Reading a nanobody interface, variant by variant

A glutamate sits on a helix of the plasmid stabilization protein from Roseateles, placing a negative charge beside a patch of hydrophobic side chains. This protein is our target, and the binder is a nanobody. Every structure and outcome here is computed, and none is measured in an assay.

Target sequence: MKVCLHVEAQSDLLSIRKYIAARNQRRASSFVRELLDKIEGLAQMGDSFPVIARYARSGLRRRIHGNYQIIYRVFEEENTVDVLYVLHTSRDNVAFLAAWE

Starting binder: EVQLVESGGGLVQPGGSLRLSCAASGFIFMFFYMSWVRQAPGKGLEWIGRIGLAGSTAYNPSLKSLVTISRDNSKNTLYLQMNSLRAEDTATYYCARENHNRGQTEYIWGQGTTVTVSS

In silico complex, binder last:
Amino acid sequence: MKVCLHVEAQSDLLSIRKYIAARNQRRASSFVRELLDKIEGLAQMGDSFPVIARYARSGLRRRIHGNYQIIYRVFEEENTVDVLYVLHTSRDNVAFLAAWE
Amino acid sequence: EVQLVESGGGLVQPGGSLRLSCAASGFIFMFFYMSWVRQAPGKGLEWIGRIGLAGSTAYNPSLKSLVTISRDNSKNTLYLQMNSLRAEDTATYYCARENHNRGQTEYIWGQGTTVTVSS
């Protein structure tokens, strides 16, 4: 099973790197590497993390790392894990995820 | 524009080793799976293996003992280490970027580098 990193998630990762780098460039690099490790691990553990109840019909799941959540779904027929967003956990993302309801 | 440039090919004796490089540009290298594929003269394409975003690897079982794939995301470079080379390993070696789009894997290919294994 492979991970597909959607363009929105790619943009999220770059924004996270930039945000952290403004304060600590070494930590920005290491944190993005930690996120990529967790993202790639979903290829073997995609069913191990909770379905988001509000978006259960879309099959959206999340994996928490630090103050961020990796929003993804498993495409079993295509043998892929689609990573859609990487969002800060402190925010209400209802409007951002509304299309997935 | 996405570009992949292979290098490090050449003539090597049987039993020898060789390290191929693939320089990537035009995209954010660390976000993509990368693969190596080879084509022997007069033969079809043979998948060698792939490496994931964080370094996980998968190999063609028939080549697994001969090859190691690695990547350096800070240098945008993919590597193929080949050991114990034999005449049947003579081929053009291509690196490829893997895209997954709607259940299909699409590849963007390099131009290839030629390895010749001969006495």

Numbering is sequential along each chain, with no antibody scheme. At the start, the binder's CDR2 loop hydrogen-bonds to that glutamate, target E40. In CDR1, binder F31 rests among target L5, Q10, L13, L14 and L36, while in CDR3, binder E98 pairs with target K2.

True or false: relative to the starting design, I28→T with H100→Q would favor binding?

Prediction: True, and this variant becomes the running best. Binder T28 only grazes target L14, where isoleucine packed. Binder Q100 trades histidine's packing on target C4 and T80 for light contacts around V3 to L5. Binder R102 gains a salt bridge to target D82, which may outweigh the lost packing.

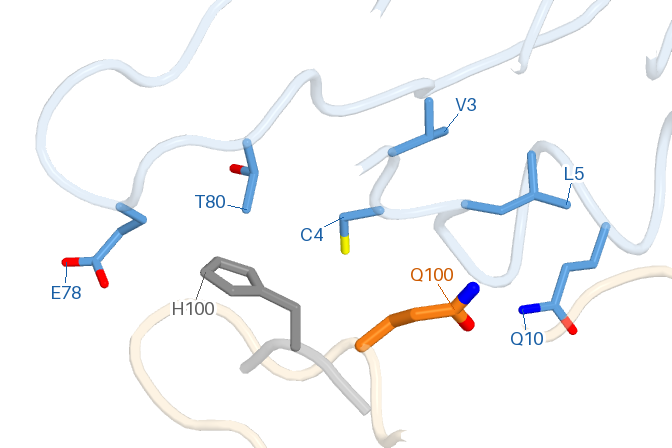
H100→Q near target C4, L5 and T80, with the old side chain gray, the new one orange and target residues blue. Dashes in these pictures mark polar contacts in a single prediction; the text counts only contacts that most of the models share.

How would you characterize the impact of L53→T, G55→Y and S56→T on the bound state?

Prediction: It is greatly destabilized. All three original residues offer backbone hydrogen bonds to target E40, and the variant cannot be placed reliably. Replacing glycine and adding branched threonines may distort the turn.

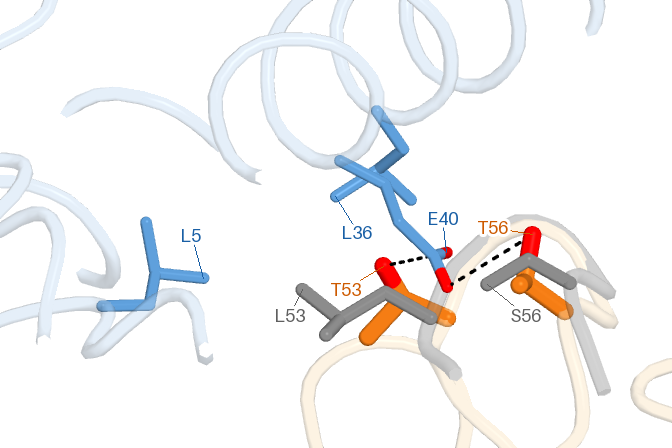
L53→T and S56→T near target L5, L36 and E40.

How does binding shift, if at all, with S56→T and Q100→H?

Prediction: It shifts downward. Threonine keeps a hydroxyl yet loses serine's hydrogen bonds to target E40, perhaps because its methyl group crowds the turn. Histidine returns to target C4 and T80, and binder R102 loses its bridge to target D82.

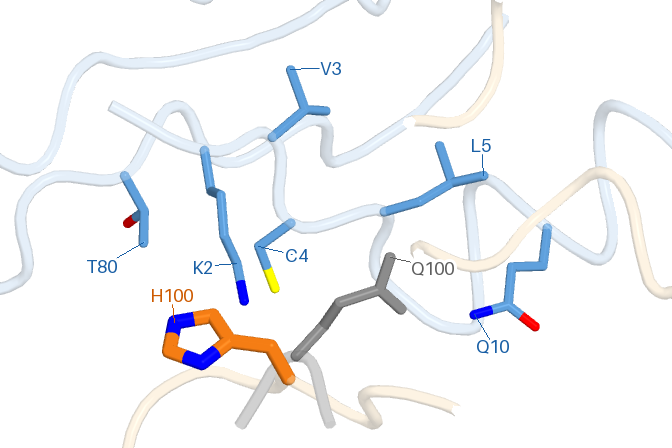
Q100→H near target C4, L5 and T80.

If the running best acquires G52→R, A58→Y and Q100→H, which way does binding move?

Prediction: Sharply downward, most likely. Arginine presses against target E40, which glycine only brushed, and binder A54 loses its hold on target D37 and E40, suggesting a displaced loop. Binder position 58 still makes no lasting contact, and histidine settles on target K2. New hydrogen bonds elsewhere apparently cannot compensate.

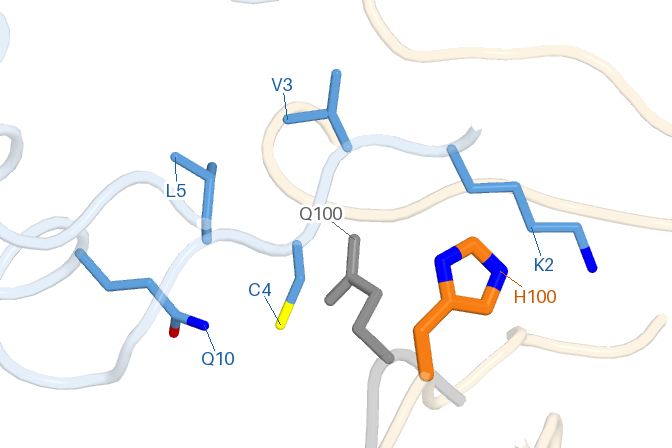
Q100→H near target K2, V3 and C4.

What do you expect Y33→S, N99→Y and Q100→Y to do to complex formation?

Prediction: It is strongly disfavored. Binder Y33 packs on target K2 and V3 and bonds to the V3 backbone; serine seems too short for either job. Binder Y100 engages target K2, but binder Y99 finds no steady partner and R102 lets go of target F75 and D82.

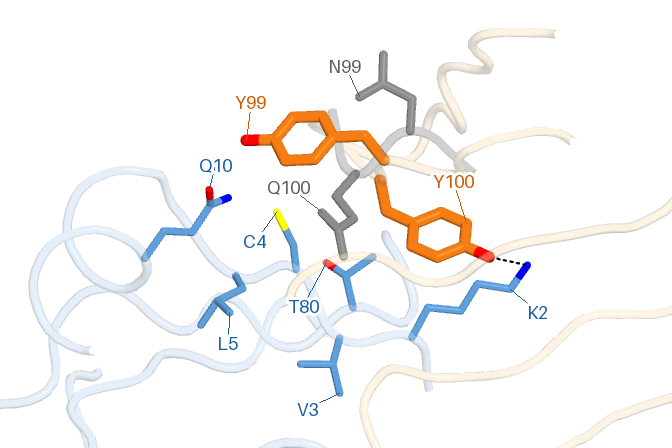
Q100→Y and N99→Y near target K2, V3 and C4.

Do M30→E, G52→A and Q100→H make this a better binder?

Prediction: No, a worse one. Glutamate trades methionine's contact with target V32 for a salt bridge to R17, and alanine packs against target E40. Histidine, however, moves to target K2, and binder R102 again loses target F75 and D82, a plausible cost.

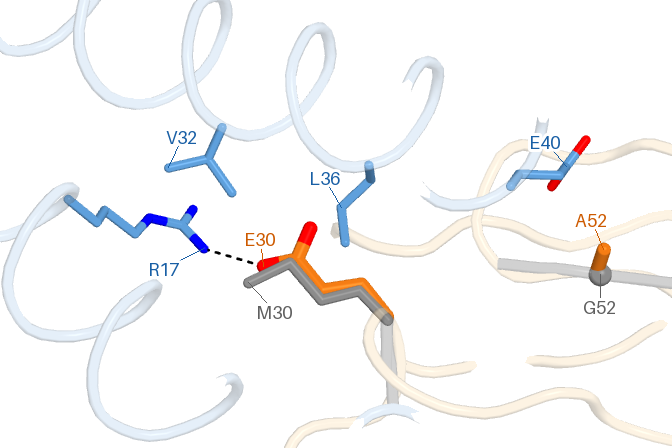
M30→E and G52→A near target R17, V32, L36 and E40.

True or false: M30→T, F31→H and R102→F would favor binding?

Prediction: False; they strongly disfavor it, and no dependable bound arrangement emerges. Binder M30 and F31 cover the hydrophobic patch around target L36, which polar replacements probably suit poorly. Phenylalanine also cannot reproduce arginine's salt bridge to target D82.

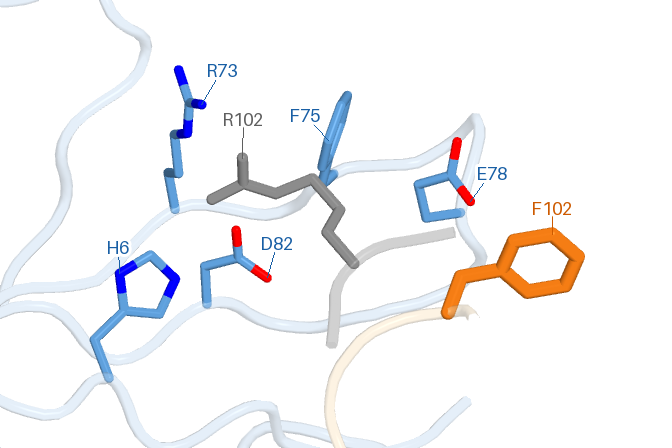
R102→F, overlaid on the earlier design's pose, near target H6, F75 and D82.

What impact do M30→E, L53→Y and Q104→S have on the bound state?

Prediction: It is stabilized, and all three substitutions enter the running best. Tyrosine keeps leucine's backbone bond to target E40, adds packing on L36, I39 and E40, and bonds to the target's V3 backbone. A hydroxyl-tipped ring seems well suited to a greasy surface bordering a strand. Binder E30 exchanges hydrophobic packing for a bridge to target R17, and binder R102 gains one to target E78. Binder position 104 stays out of contact.

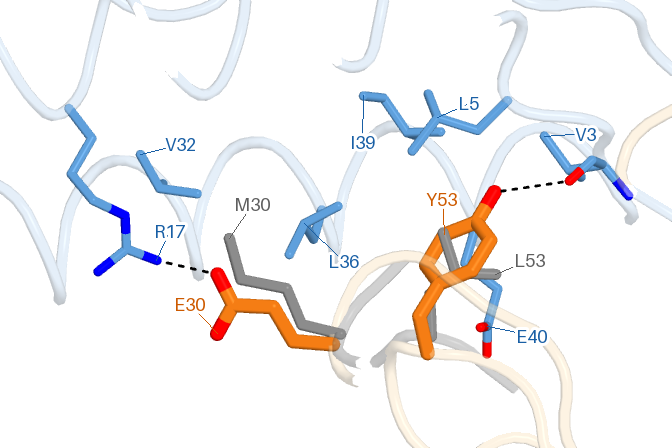
L53→Y and M30→E near target V3, R17, L36 and I39.

Can you tell me how binding shifts with G52→S, Y53→L and A54→G?

Prediction: It shifts far downward. Leucine only skims target I39 and E40, giving up tyrosine's packing and its bond to V3. Binder S52 gains a hydrogen bond to target E40, but binder G54 loses alanine's packing there and S56 its backbone bond.

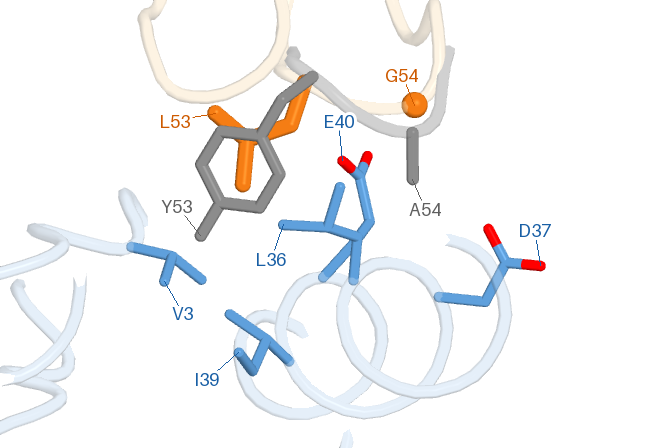
Y53→L and A54→G near target V3, I39 and E40.

Suppose the running best acquires F31→L, A54→H and N99→D: where does binding go?

Prediction: Steeply downward, most likely. Leucine keeps most of phenylalanine's neighbors but misses target L13, suggesting an underfilled patch. Histidine bonds to target D37, while binder S56 loses its backbone bond to target E40. Aspartate preserves asparagine's backbone bond to target K2.

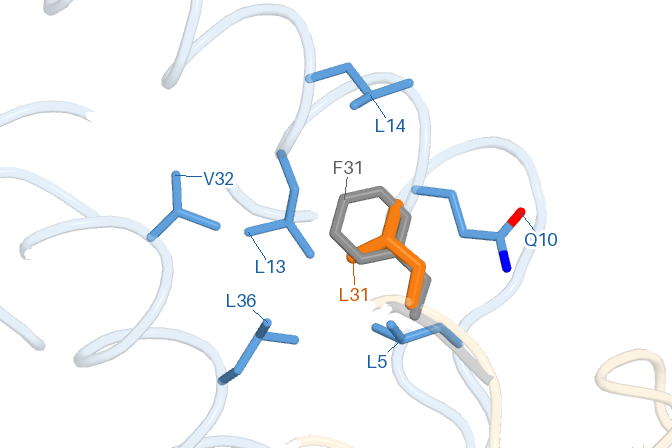
F31→L near target L5, L13, L14 and L36.

How does complex formation fare with F32→M, Y53→H and G55→N?

Prediction: It is heavily disfavored. Histidine touches target V3 and L5 and bonds to E40, but lacks tyrosine's bond to V3 and its packing on L36 and I39. Asparagine loses glycine's faint contact with target E40, while methionine, like phenylalanine, merely brushes target Q10.

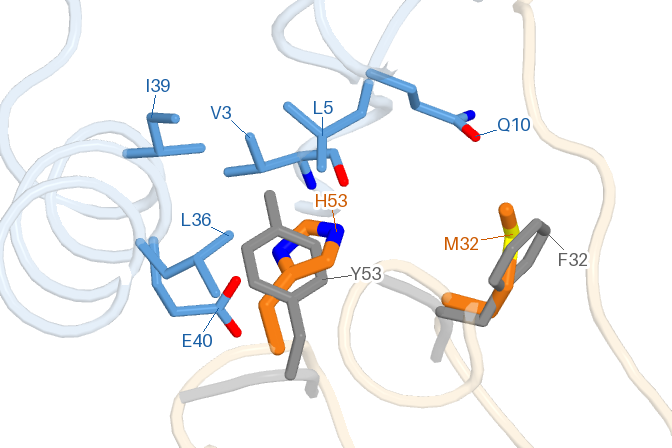
Y53→H and F32→M near target V3, Q10, I39 and E40.

Is the binder better with R50→Y, S56→P and E98→Y?

Prediction: No, it is much worse. Proline has neither an amide hydrogen nor a hydroxyl, so serine's bonds to target E40 vanish. Binder Y50 gains packing on target K2, but binder Y98 cannot supply the charge with which glutamate paired that lysine.

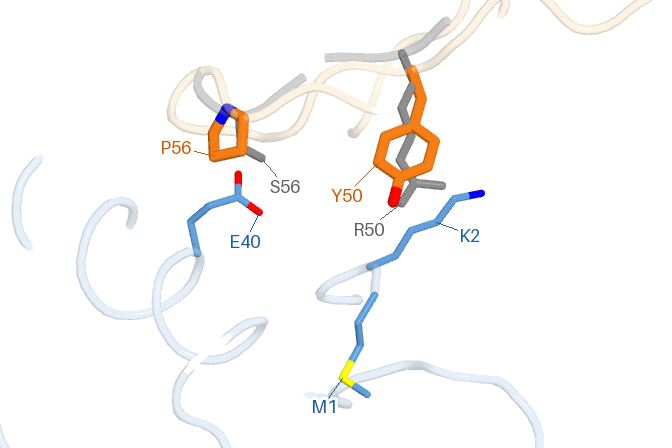
S56→P and R50→Y near target M1, K2 and E40.

True or false: relative to the running best, A54→N and S56→K would favor binding?

Prediction: False; they disfavor it. Asparagine bonds to target D37 and the R33 backbone, and lysine grazes target E40 and Q44. Both positions surrender their hydrogen bonds to E40, which appear to be worth more.

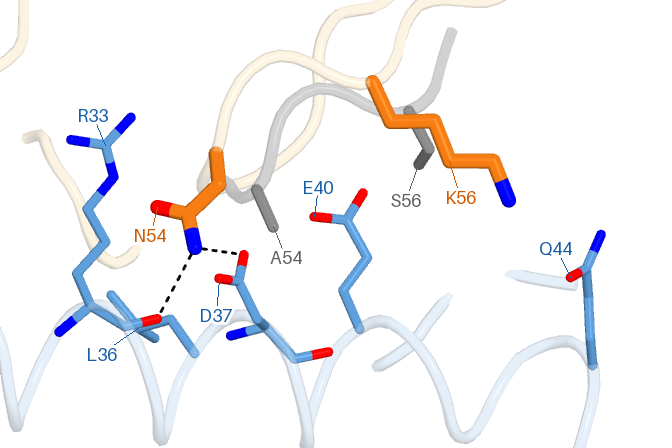
A54→N and S56→K near target R33, D37, E40 and Q44.

How would you describe the effect of E30→D, Y33→G and G55→S on the bound state?

Prediction: It is severely destabilized. Aspartate still bridges to target R17, and serine, like glycine, only skims target E40. Removing the binder's Y33 ring is the likelier cause, since its contacts with target K2 and V3 disappear. The salt bridges from binder E98 to target K2 and binder R102 to target E78 also go.

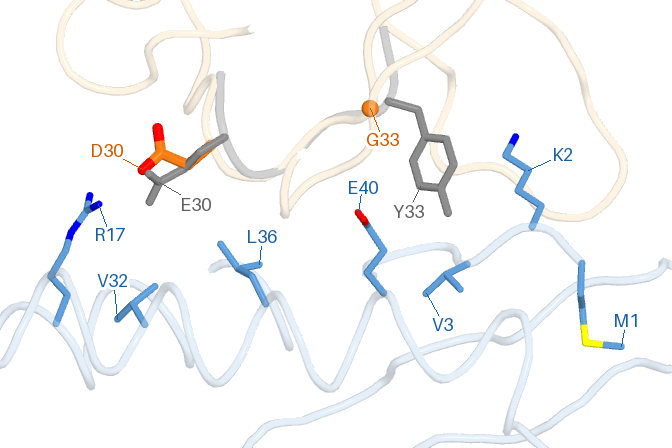
E30→D and Y33→G near target K2, V3 and R17.

Which way, if any, does binding shift with G52→A, A58→D and N99→D?

Prediction: It shifts upward, and the running best takes all three substitutions. Alanine packs against target E40, while binder Y53 leaves that packing, settles on target V3 and adds a bond to the L5 backbone. The methyl may fill a small gap. Binder D58 has no steady partner and D99 keeps the backbone bond to target K2, so contacts do not explain any benefit from the aspartates.

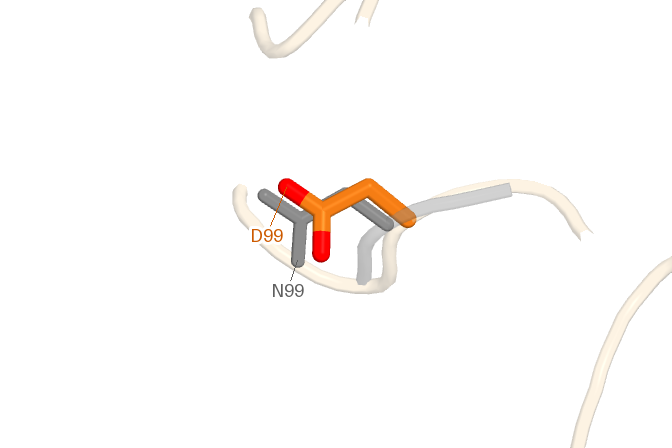
N99→D, with no target residue near enough to draw.

If the running best takes on Y33→F, Y53→V and G55→L, in which direction does binding move?

Prediction: Far downward, most likely, with no trustworthy placement on the target. Both tyrosine hydroxyls are gone, so their bonds to the target's V3 and L5 backbone cannot form. Leucine may also strain the turn where glycine bonded to target E40.

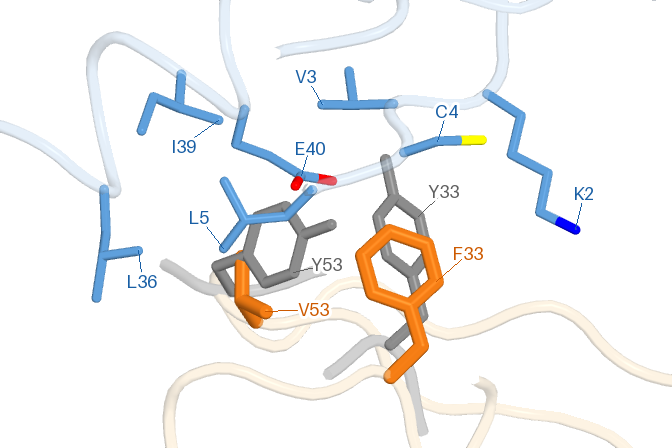
Y53→V and Y33→F near target K2, V3, L5 and I39.

The overall best carries I28→T, M30→E, G52→A, L53→Y, A58→D, N99→D, H100→Q and Q104→S. It is predicted to bind far better than the start, through a confidently modelled interface.

Final binder: EVQLVESGGGLVQPGGSLRLSCAASGFTFEFFYMSWVRQAPGKGLEWIGRIAYAGSTDYNPSLKSLVTISRDNSKNTLYLQMNSLRAEDTATYYCAREDQNRGSTEYIWGQGTTVTVSS

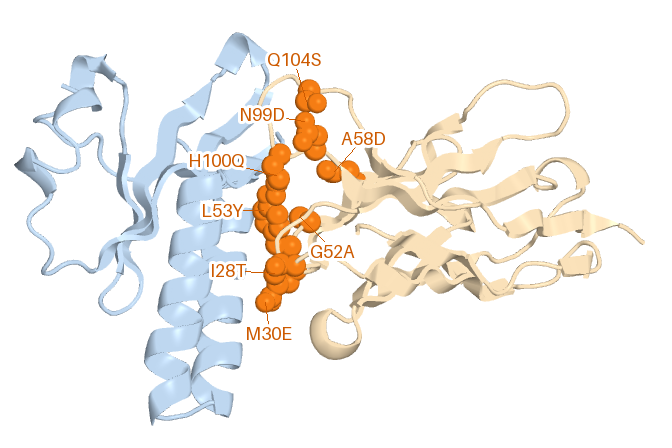
The final complex, with the target pale blue, the binder pale orange and side chains that differ from the start as orange spheres.

So what does this target want? Substitutions always arrive in groups here, so individual credit remains an inference. Indeed, M30→E, G52→A and N99→D each appear in both a losing and a winning variant.

The predictions favor a compact binder turn of A52, A54, G55 and S56, cradling target E40 mainly with backbone hydrogen bonds. They favor tyrosines at binder positions 33 and 53 to reach the target's first strand, and phenylalanine at 31 to cover its leucines. Around this core they favor complementary charges: binder E30 with target R17, binder E98 with target K2, and binder R102 with target E78 and D82, alongside glutamine at binder position 100. They disfavor variants that crowd the turn, replace its serine, shrink those aromatic anchors or remove the paired charges.